# Exploring a nanobody against THEM4

The target is acyl-coenzyme A thioesterase THEM4: MTDHTLSLQALAAPEGTCYGCGCSHPSGLHLQSHWDADGVHLVCRHSPDSTFIGWPGLVYGGLLAMLVDCHSNWTAMAYHYRNEGREPGSLPRIDCVTGTLNLTYLKPTPMGVELLLKARVEGEVGRKSRVICEVWAEDVLTVTADSVFVRVDTEKLKLKAHGQA

The starting nanobody, numbered sequentially along its chain, is: QVQLVESGGGLVQAGGSLRLSCAASGRTIEHYAMGWFRQAPGKERESVAAISHNSKSTHYADSVKGRFTISRDNSKNTVYLQMNSLKPEDTAVYYCAAAPGYVRLRPEYYLYWGQGTQVTVSS

Predicted complex (target, then binder):
Amino acid sequence: MTDHTLSLQALAAPEGTCYGCGCSHPSGLHLQSHWDADGVHLVCRHSPDSTFIGWPGLVYGGLLAMLVDCHSNWTAMAYHYRNEGREPGSLPRIDCVTGTLNLTYLKPTPMGVELLLKARVEGEVGRKSRVICEVWAEDVLTVTADSVFVRVDTEKLKLKAHGQA
Amino acid sequence: QVQLVESGGGLVQAGGSLRLSCAASGRTIEHYAMGWFRQAPGKERESVAAISHNSKSTHYADSVKGRFTISRDNSKNTVYLQMNSLKPEDTAVYYCAAAPGYVRLRPEYYLYWGQGTQVTVSS
């Protein structure tokens, strides 16, 4: 679907520089996450270019982890915005960081097809949120993930990093 | 899929009141932001009111603030629009619509639409 609806990344962090999902990264993947029609999952579609080959004909497993990490993090943040009744990008900013990223590679992911990532928060949306993510190559589930994302105060993180350097 | 059916429209005198209902089926609306839109002949469809999935946030067009109230009852899978102090310029077809995620005002973000109910306000 070539929907012109803005992604969560574009709405909430148009200045973002993440290699995976930053809208403003000069050469990154620019991953885009959207609420699915079911109101439960967020979805991200991505077609890896040939530079991300792993074993012959297969997508590099590290790329799959990058896709899952970015999309799952934005799933957690999207749930936070929704639960607070706020548009993505409204103040105060909601930011999460990866606490754990736990993938299970079920089947090889073939190169040359568009991948569909589907993610949802399992259970409570809080300081730590558990995100279940699936990677589909066409109709084949190839990766599952069960990860934890931690809501943080970005201004505190910036102050700590600068103060300790 | 979500099916939406509006009811409660009709002819009313200026100054009067109507309550519109939007019954949903197919899926529960508990995960959806809900909106009321209206369209008068020759005009673009415009947002009237919107309510978040958990009712913590509501939005109203300036032209209806203080007169209209959106509400929802997720246990009945229904959304309401209470319209008070009606004016002839409120005459339009009113549509109920649903969107996943957070509340949105622009109609292109809404995935599911009712067929509409006519409201006519005479002076």
């Amino acid at each position: 679907m070539t929907d012109h609806t803005l992604s969560l990344q574009a709405l909430a962090a148009p200045e973002g520089t993440c290699y995976g999902c930053g809208c403003s990264h000069p050469s990154g993947l620019h991953l885009q996450s959207h609420w699915d029609a079911d109101g439960v999952h967020l979805v991200c579609r991505h077609s890896p270019d040939s530079t991300f080959i792993g074993w012959p004909g297969l997508v590099y497993g590290g790329l799959l982890a990058m896709l899952v990490d970015c999309h799952s993090n934005w799933t957690a943040m999207a749930y936070h915005y929704r639960n607070e009744g706020r548009e993505p990008g409204s103040l105060p900013r909601i930011d999460c960081v990866t606490g754990t990223l736990n993938l299970t590679y079920l089947k090889p992911t073939p190169m040359g097809v568009e991948l569909l990532l589907k993610a949802r928060v399992e259970g409570e949306v809080g300081r730590k949120s558990r995100v279940i993510c699936e990677v589909w190559a066409e109709d084949v589930l190839t990766v599952t993930a069960d990860s934890v994302f931690v809501r943080v105060d970005t201004e505190k993180l910036k102050l700590k990093a600068h103060g300790q350097a | 899929q979500v099916q939406l059916v509006e009811s409660g429209g009709g002819l009313v005198q200026a100054g009067g009141s109507l309550r519109l209902s939007c019954a949903a089926s197919g899926r529960t609306i508990e995960h959806y932001a809900m909106g009321w839109f209206r369209q008068a002949p020759g005009k673009e469809r415009e947002s009237v009111a919107a309510i978040s999935h958990n009712s913590k946030s509501t939005h109203y067009a300036d032209s209806v603030k203080g007169r209209f109230t959106i509400s929802r009852d997720n246990s009945k899978n229904t959304v309401y629009l209470q319209m008070n102090s009606l004016k002839p310029e409120d005459t339009a077809v009113y549509y109920c619509a649903a969107a996943p995620g957070y509340v949105r005002l622009r109609p292109e973000y809404y995935l599911y639409w009712g067929q509409g109910t006519q409201v006519t306000v005479s002076s």

Every structure and binding outcome here is computed, not measured.

## 1. His53 and Leu111

Consider two binder replacements, histidine 53 to tryptophan and leucine 111 to glutamine. His53, in the CDR2 loop, rests against the target's helical Arg82 and Asn83, while Leu111, in CDR3, meets target Ala37.

Relative to the starting design, predicted affinity is sharply lowered, and no reliable pose emerges. Tryptophan may crowd the helix, or glutamine may be too polar for alanine's methyl group. The start remains the running best.

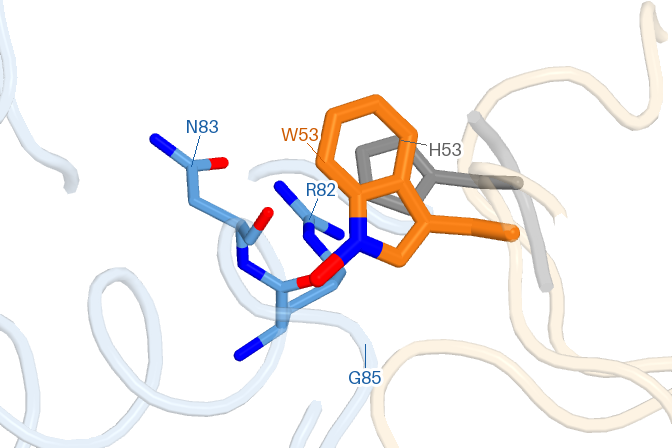
Histidine 53 to tryptophan, with the old side chain in gray, the new in orange, and target Arg82, Asn83 and Gly85 in blue. Throughout, dashed lines are the polar contacts of just the one model drawn; the text counts only contacts that most of the models share.

## 2. Tyr32 and Tyr102

The binder's Tyr32, in CDR1, hydrogen-bonds to the backbone of target Ala37, and its Tyr102, in CDR3, lies against target Leu11, Glu87 and Pro88. With tyrosine 32 to aspartate and tyrosine 102 to arginine installed, the design is predicted to be a far inferior binder.

It has no dependable pose and is dropped. Aspartate may be repelled by target Asp36 and Asp38, and arginine may pack less neatly than a ring.

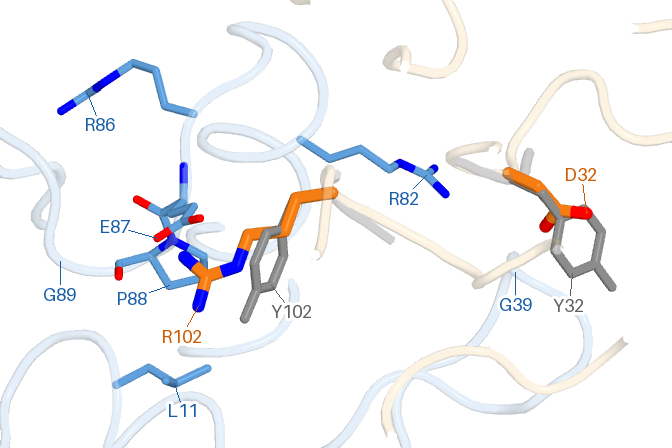
Tyrosine 32 to aspartate and tyrosine 102 to arginine, overlaid on the earlier pose near target Leu11, Gly39, Glu87 and Pro88.

## 3. Gly101 and Leu111

Let's talk about glycine 101 to proline and leucine 111 to glutamine, both in CDR3. The glycine grazes target Trp35 and Arg82, and the leucine contacts target Ala37.

The pair badly hurts predicted binding and is discarded. The binder's placement becomes uncertain, perhaps because proline restricts the loop, though the glutamine shared with design 1 could also be responsible.

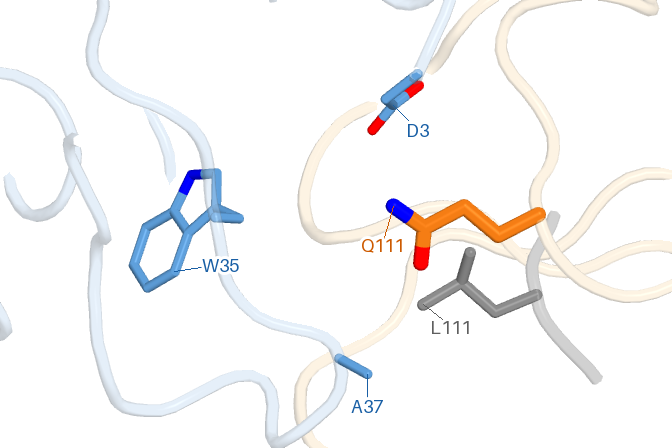
Leucine 111 to glutamine beside target Asp3, Trp35 and Ala37.

## 4. Tyr32 and Tyr112

Consider tyrosine 32 to glutamate and tyrosine 112 to tryptophan. Binder Tyr32 bonds to the backbone of target Ala37, a residue that CDR3's Tyr112 only brushes.

Predicted affinity falls far below that of the running best, which stays. There is no trustworthy pose, but a negative charge again seems ill suited to this acidic target loop, and tryptophan's bulk may contribute.

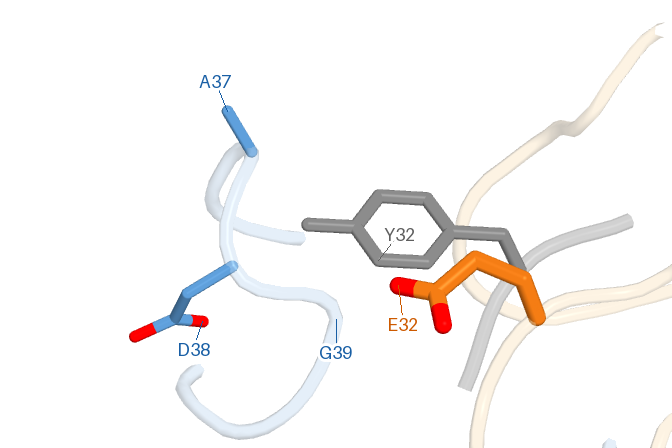
Tyrosine 32 to glutamate beside target Ala37, Asp38 and Gly39.

## 5. Ala99 and Tyr109

In CDR3, Ala99 has no consistent target contact and Tyr109 skims target Thr5. With alanine 99 to arginine and tyrosine 109 to leucine installed, the design is predicted to be a superior binder and becomes the running best.

Leu109 packs against target Asp3, while Arg99 still has no steady partner. Elsewhere, binder Arg104 gains packing and a salt bridge with target Glu87. This suggests that CDR3 settles differently, though neither replacement can be credited alone.

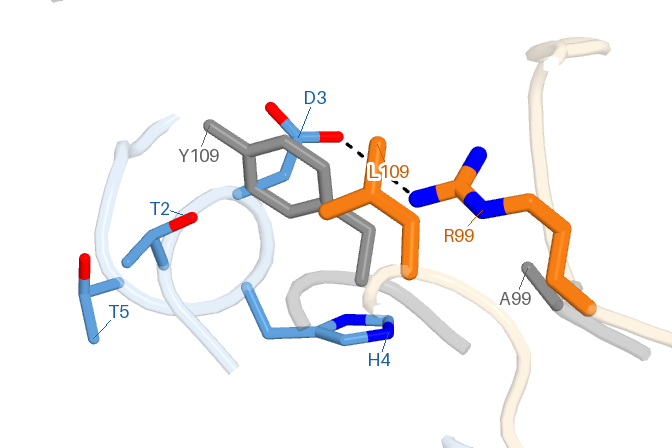
Alanine 99 to arginine and tyrosine 109 to leucine, with target Thr2 through Thr5.

## 6. Asn54 and Tyr102

Let's talk about asparagine 54 to glutamine and tyrosine 102 to arginine. CDR2's Asn54 hydrogen-bonds to the backbone of target Asn83, and binder Tyr102 leans on target Leu11, Glu87 and Pro88.

The pair greatly harms predicted binding, gives no convincing pose and is set aside. Glutamine's extra carbon could misalign the hydrogen bond, and losing the aromatic ring is again a plausible cost.

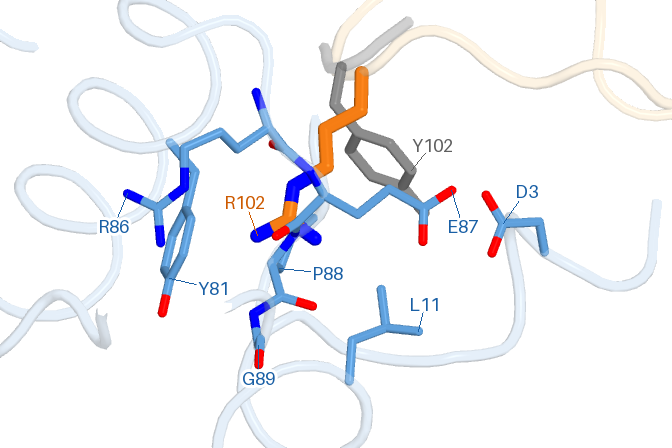
Tyrosine 102 to arginine, overlaid on the earlier pose near target Leu11, Glu87 and Pro88.

## 7. Ser57 and Arg104

Consider serine 57 to alanine and arginine 104 to leucine. CDR2's Ser57 touches target Gly85 and hydrogen-bonds to its backbone, while CDR3's Arg104 forms salt bridges with target Asp3 and Glu87.

Relative to the running best, predicted affinity is greatly raised, and both replacements carry forward. Ala57 still rests on target Gly85, but Leu104 makes no lasting contact. The contacts do not explain the gain. One possibility is that the lost polar bonds barely repaid the cost of stripping water from those groups.

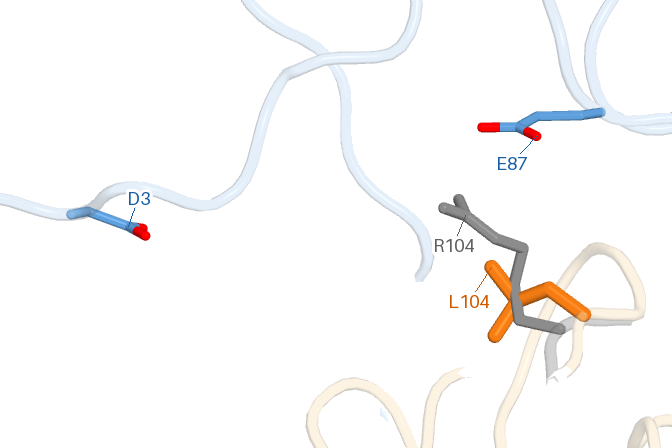
Arginine 104 to leucine, with target Asp3 and Glu87.

## 8. Arg27 and His53

CDR1's Arg27 bonds to the backbone of target Ala37 and lies along Asp38. Binder His53 contacts target Arg82 and Asn83, now hydrogen-bonding to the latter. With arginine 27 to asparagine and histidine 53 to proline installed, the binder is expected to prove far inferior.

No clear pose results, and the running best stands. Asparagine gives up reach and a probably helpful positive charge, while proline cannot supply histidine's side-chain hydrogen bond.

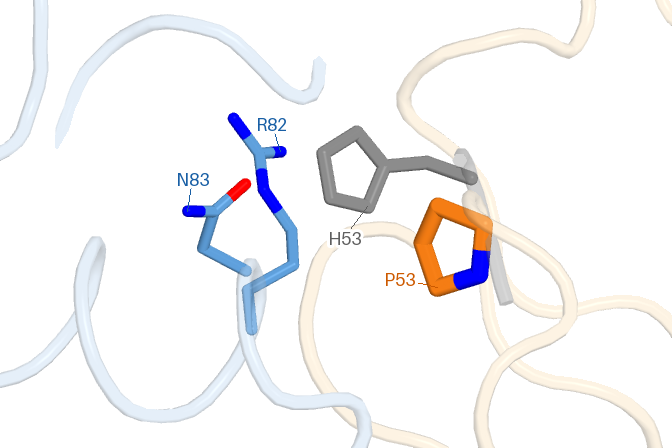
Histidine 53 to proline beside target Arg82 and Asn83.

## 9. Ala57 and Gly101

Let's talk about alanine 57 to asparagine and glycine 101 to alanine. Binder Ala57 sits against target Gly85, and binder Gly101 lightly touches target Trp35 and Arg82.

Together they severely hurt modelled binding and are not kept. The pose is unresolved, but both replacements enlarge small residues, so space may be tight at either site.

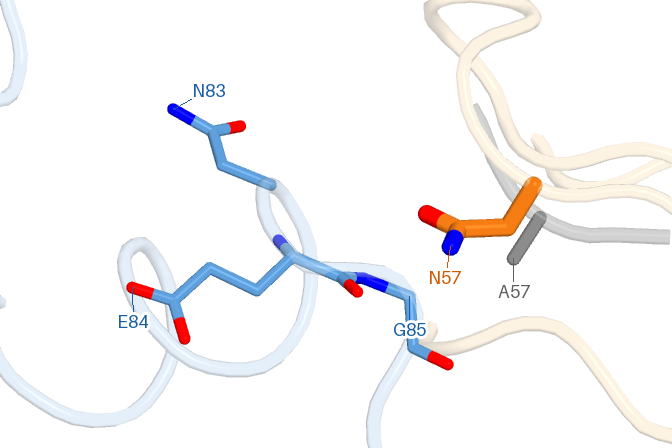
Alanine 57 to asparagine beside target Asn83, Glu84 and Gly85.

## 10. Ser52 and Asn54

Consider serine 52 to aspartate and asparagine 54 to phenylalanine, both in CDR2. The serine grazes target Gly85, and the asparagine bonds to the backbone of target Asn83.

Predicted affinity drops steeply, with no reliable pose, so the running best is unchanged. Phenylalanine's side chain cannot make that hydrogen bond, and aspartate may sit poorly near target Glu84.

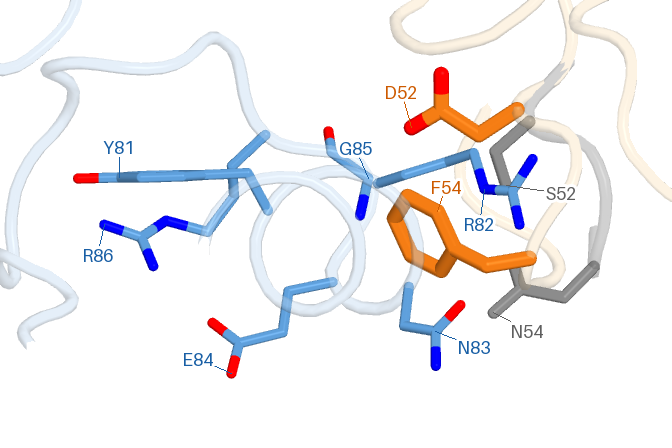
Serine 52 to aspartate and asparagine 54 to phenylalanine, overlaid on the earlier pose near target Tyr81 through Arg86.

## 11. Pro100 and Val103

CDR3's Pro100 rests on target Asp36, and its Val103 on target Gly85. With proline 100 to valine and valine 103 to glycine installed, the design is predicted to be a much inferior binder and is dropped.

Val100 meets target Trp35, Ala37 and Gly39, while Gly103 only skims target Gly85 through Glu87. Binder Gly101 and Tyr102 gain hydrogen bonds to target Trp35. However, binder Tyr32, Ala57 and Tyr102 lose contacts with target Asp38, Gly85 and Glu87, respectively. A more flexible CDR3 may be gaining local contacts at the expense of the wider fit.

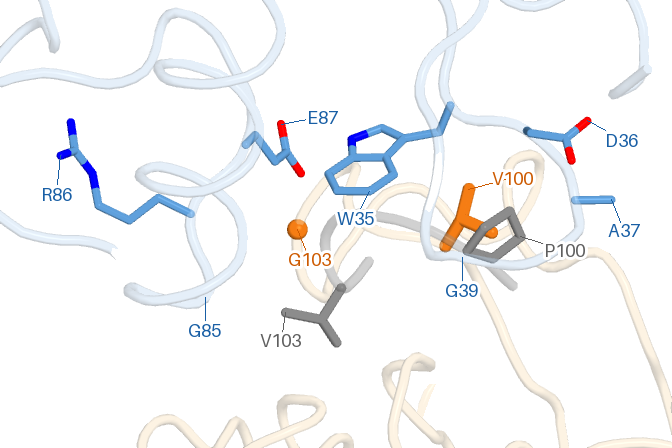
Proline 100 to valine and valine 103 to glycine, with target Trp35, Asp36, Ala37 and Gly85.

## 12. Ser55 and Leu109

Let's talk about serine 55 to glycine, in CDR2, and leucine 109 to tyrosine, which restores the original CDR3 residue. Neither Ser55 nor Leu109 holds a steady target contact in the running best.

The pair helps predicted binding and gives a new running best. Tyr109 lies against target Asp3 and His4 and bonds to the His4 backbone, while binder Leu104 now reaches target Glu87. Tyrosine's longer, polar-tipped side chain plausibly suits this stretch. Gly55 has no stable contact but might ease the CDR2 turn.

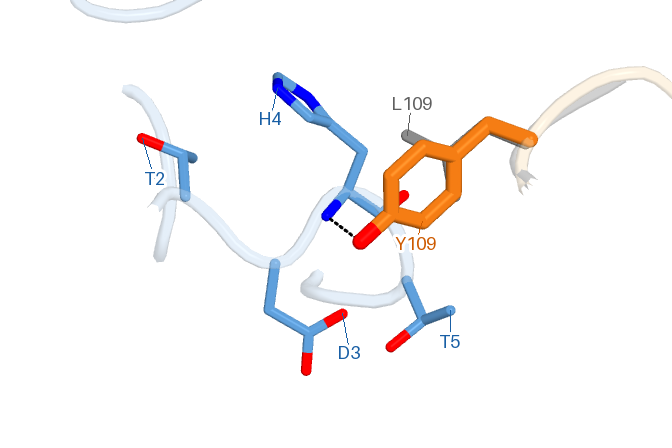
Leucine 109 to tyrosine beside target Thr2 through Thr5.

## 13. Tyr102 and Tyr109

Consider tyrosine 102 to aspartate and tyrosine 109 to arginine. Binder Tyr102 now nestles among target His4, Trp35, Glu87 and Pro88, and binder Tyr109 covers target Asp3 and His4. Both hydrogen-bond to His4.

Computed affinity is greatly lowered, and both tyrosines stay. Asp102 contacts target Arg82 and Pro88, while Arg109 holds target Asp3 but not His4. Binder His59 gains a bond to the backbone of target Gly85, yet binder Tyr32 loses its hold on target Asp38 and Gly39. The rings may therefore help seat the whole binder.

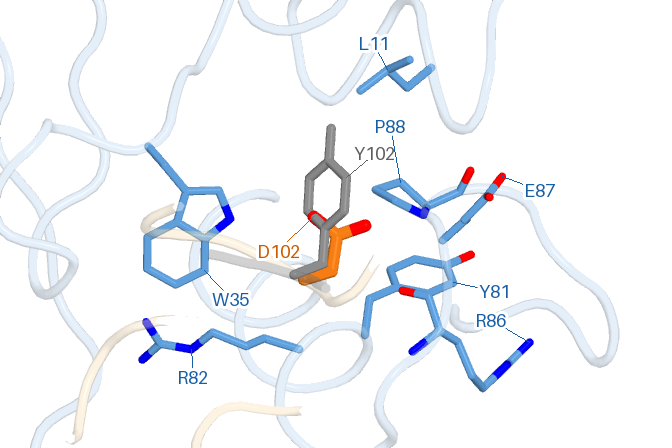
Tyrosine 102 to aspartate among target Trp35, Arg82, Glu87 and Pro88.

## 14. Tyr32 and His59

Binder Tyr32 bonds to the target backbone at Ala37 and Asp38 and rests on Asp38 and Gly39. CDR2's His59 just brushes target Gly85. With tyrosine 32 to lysine and histidine 59 to tyrosine installed, the binder is predicted to prove far inferior.

It lacks a credible pose and is discarded. A positive charge facing the acidic loop seems no substitute for tyrosine's shape, although added bulk at position 59 may also matter.

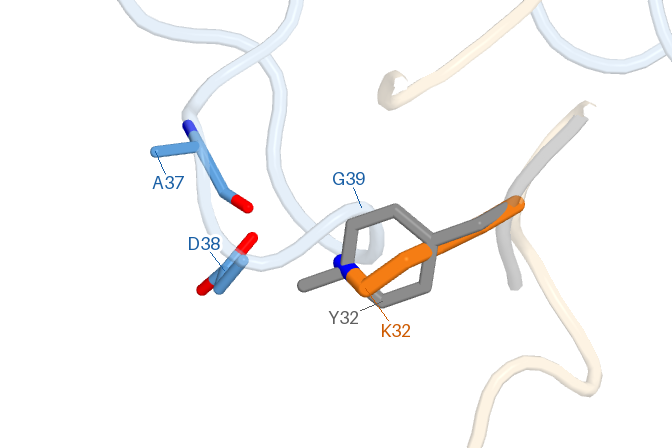
Tyrosine 32 to lysine, overlaid on the earlier pose near target Ala37, Asp38 and Gly39.

## 15. Tyr32 and His59 revisited

Let's talk about tyrosine 32 to asparagine and histidine 59 to glutamine. As before, the tyrosine engages target Ala37 through Gly39, and the histidine grazes target Gly85.

This pair hurts predicted binding, though less than the previous one, and is not kept. Asn32 scarcely reaches target Ala37, Gln59 has no steady contact, and binder Tyr102 picks up target Arg82. A neutral residue may be better tolerated at position 32 than a charged one, but asparagine looks too short.

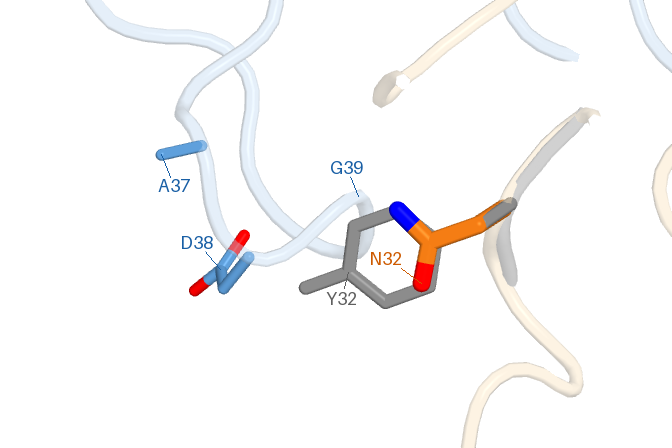
Tyrosine 32 to asparagine beside target Ala37, Asp38 and Gly39.

## 16. Tyr102 and Arg106

Consider tyrosine 102 to histidine and arginine 106 to tyrosine, both in CDR3. Tyr102 contacts target His4, Trp35, Glu87 and Pro88, while Arg106 hydrogen-bonds to the backbone of target Thr2.

Predicted affinity is far lower, no dependable pose appears, and the running best holds. Histidine's smaller ring may not span the site, or the lost arginine bond may be the greater cost.

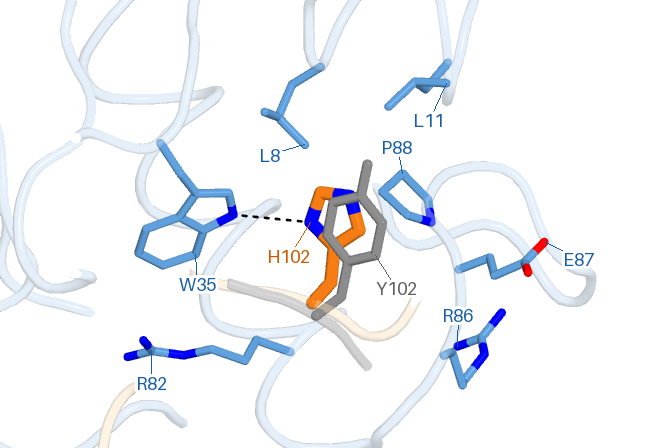
Tyrosine 102 to histidine among target Leu11, Trp35, Glu87 and Pro88.

## 17. Ala57 and Leu104

Binder Ala57 touches target Gly85, and binder Leu104 lies against target His4 and Glu87. With alanine 57 to leucine and leucine 104 to phenylalanine installed, the design is expected to be a much poorer binder.

It cannot be placed reliably and is dropped. Both sites stay hydrophobic but grow, which points to crowding at one or both.

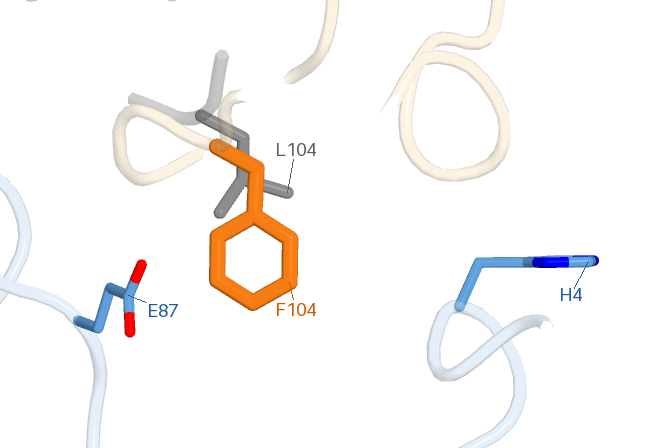
Leucine 104 to phenylalanine beside target His4 and Glu87.

## 18. Arg27 and Tyr112

Let's talk about arginine 27 to glutamate and tyrosine 112 to alanine. Both original binder residues now hydrogen-bond to the backbone of target Ala37, and the arginine also contacts target Asp38.

The pair badly hurts predicted binding, leaves the pose uncertain and is rejected. Glutamate is probably repelled by the acidic loop, and alanine's methyl group cannot replace tyrosine's hydrogen bond.

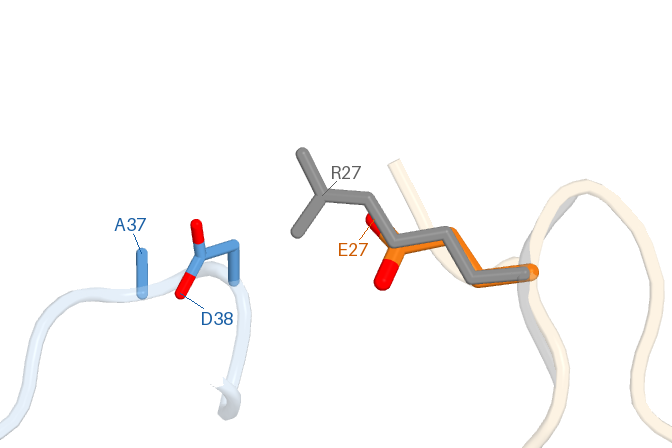
Arginine 27 to glutamate, overlaid on the earlier pose near target Ala37 and Asp38.

## The resulting nanobody

Design 12 is the overall best, with far better predicted binding than the start. It carries serine 55 to glycine, serine 57 to alanine, alanine 99 to arginine and arginine 104 to leucine, and its interface is modelled with confidence.

Its sequence is: QVQLVESGGGLVQAGGSLRLSCAASGRTIEHYAMGWFRQAPGKERESVAAISHNGKATHYADSVKGRFTISRDNSKNTVYLQMNSLKPEDTAVYYCAARPGYVLLRPEYYLYWGQGTQVTVSS

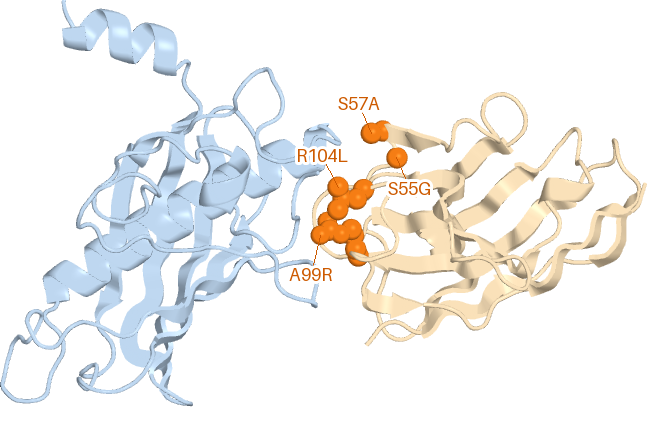
The final complex, with the target in pale blue, the binder in pale orange and side chains that differ from the start as orange spheres.

## What THEM4 wants from a binder

Replacements always come in pairs here, so preferences at single positions are inferences.

Along the target's acidic loop, Trp35 to Val40, the predictions favor long hydrogen-bond donors that reach the backbone: binder Arg27, Tyr32 and Tyr112. Binder His31, Pro100 and Leu111 supply the surrounding packing.

At target Arg82 to Gly85, they favor modestly sized polar residues, binder His53 and Asn54, alongside a small Ala57 and a nonpolar Val103.

Across the target's N-terminal stretch and its Glu87 and Pro88, they favor tyrosine at binder positions 102 and 109, leucine at 104 and arginine at 106. Position 109 seems somewhat adaptable, since leucine also appears there in an improved design. Binder Gly55 and Arg99 help indirectly, if at all.

The predictions disfavor charged or shorter replacements for binder Tyr32 and Tyr102, loss of the positive charge at 27, extra bulk at 53, 54 or 57, and changes to Pro100 or Gly101. Overall, they favor a close fit and hydrogen bonds to the target's backbone over charge pairing alone.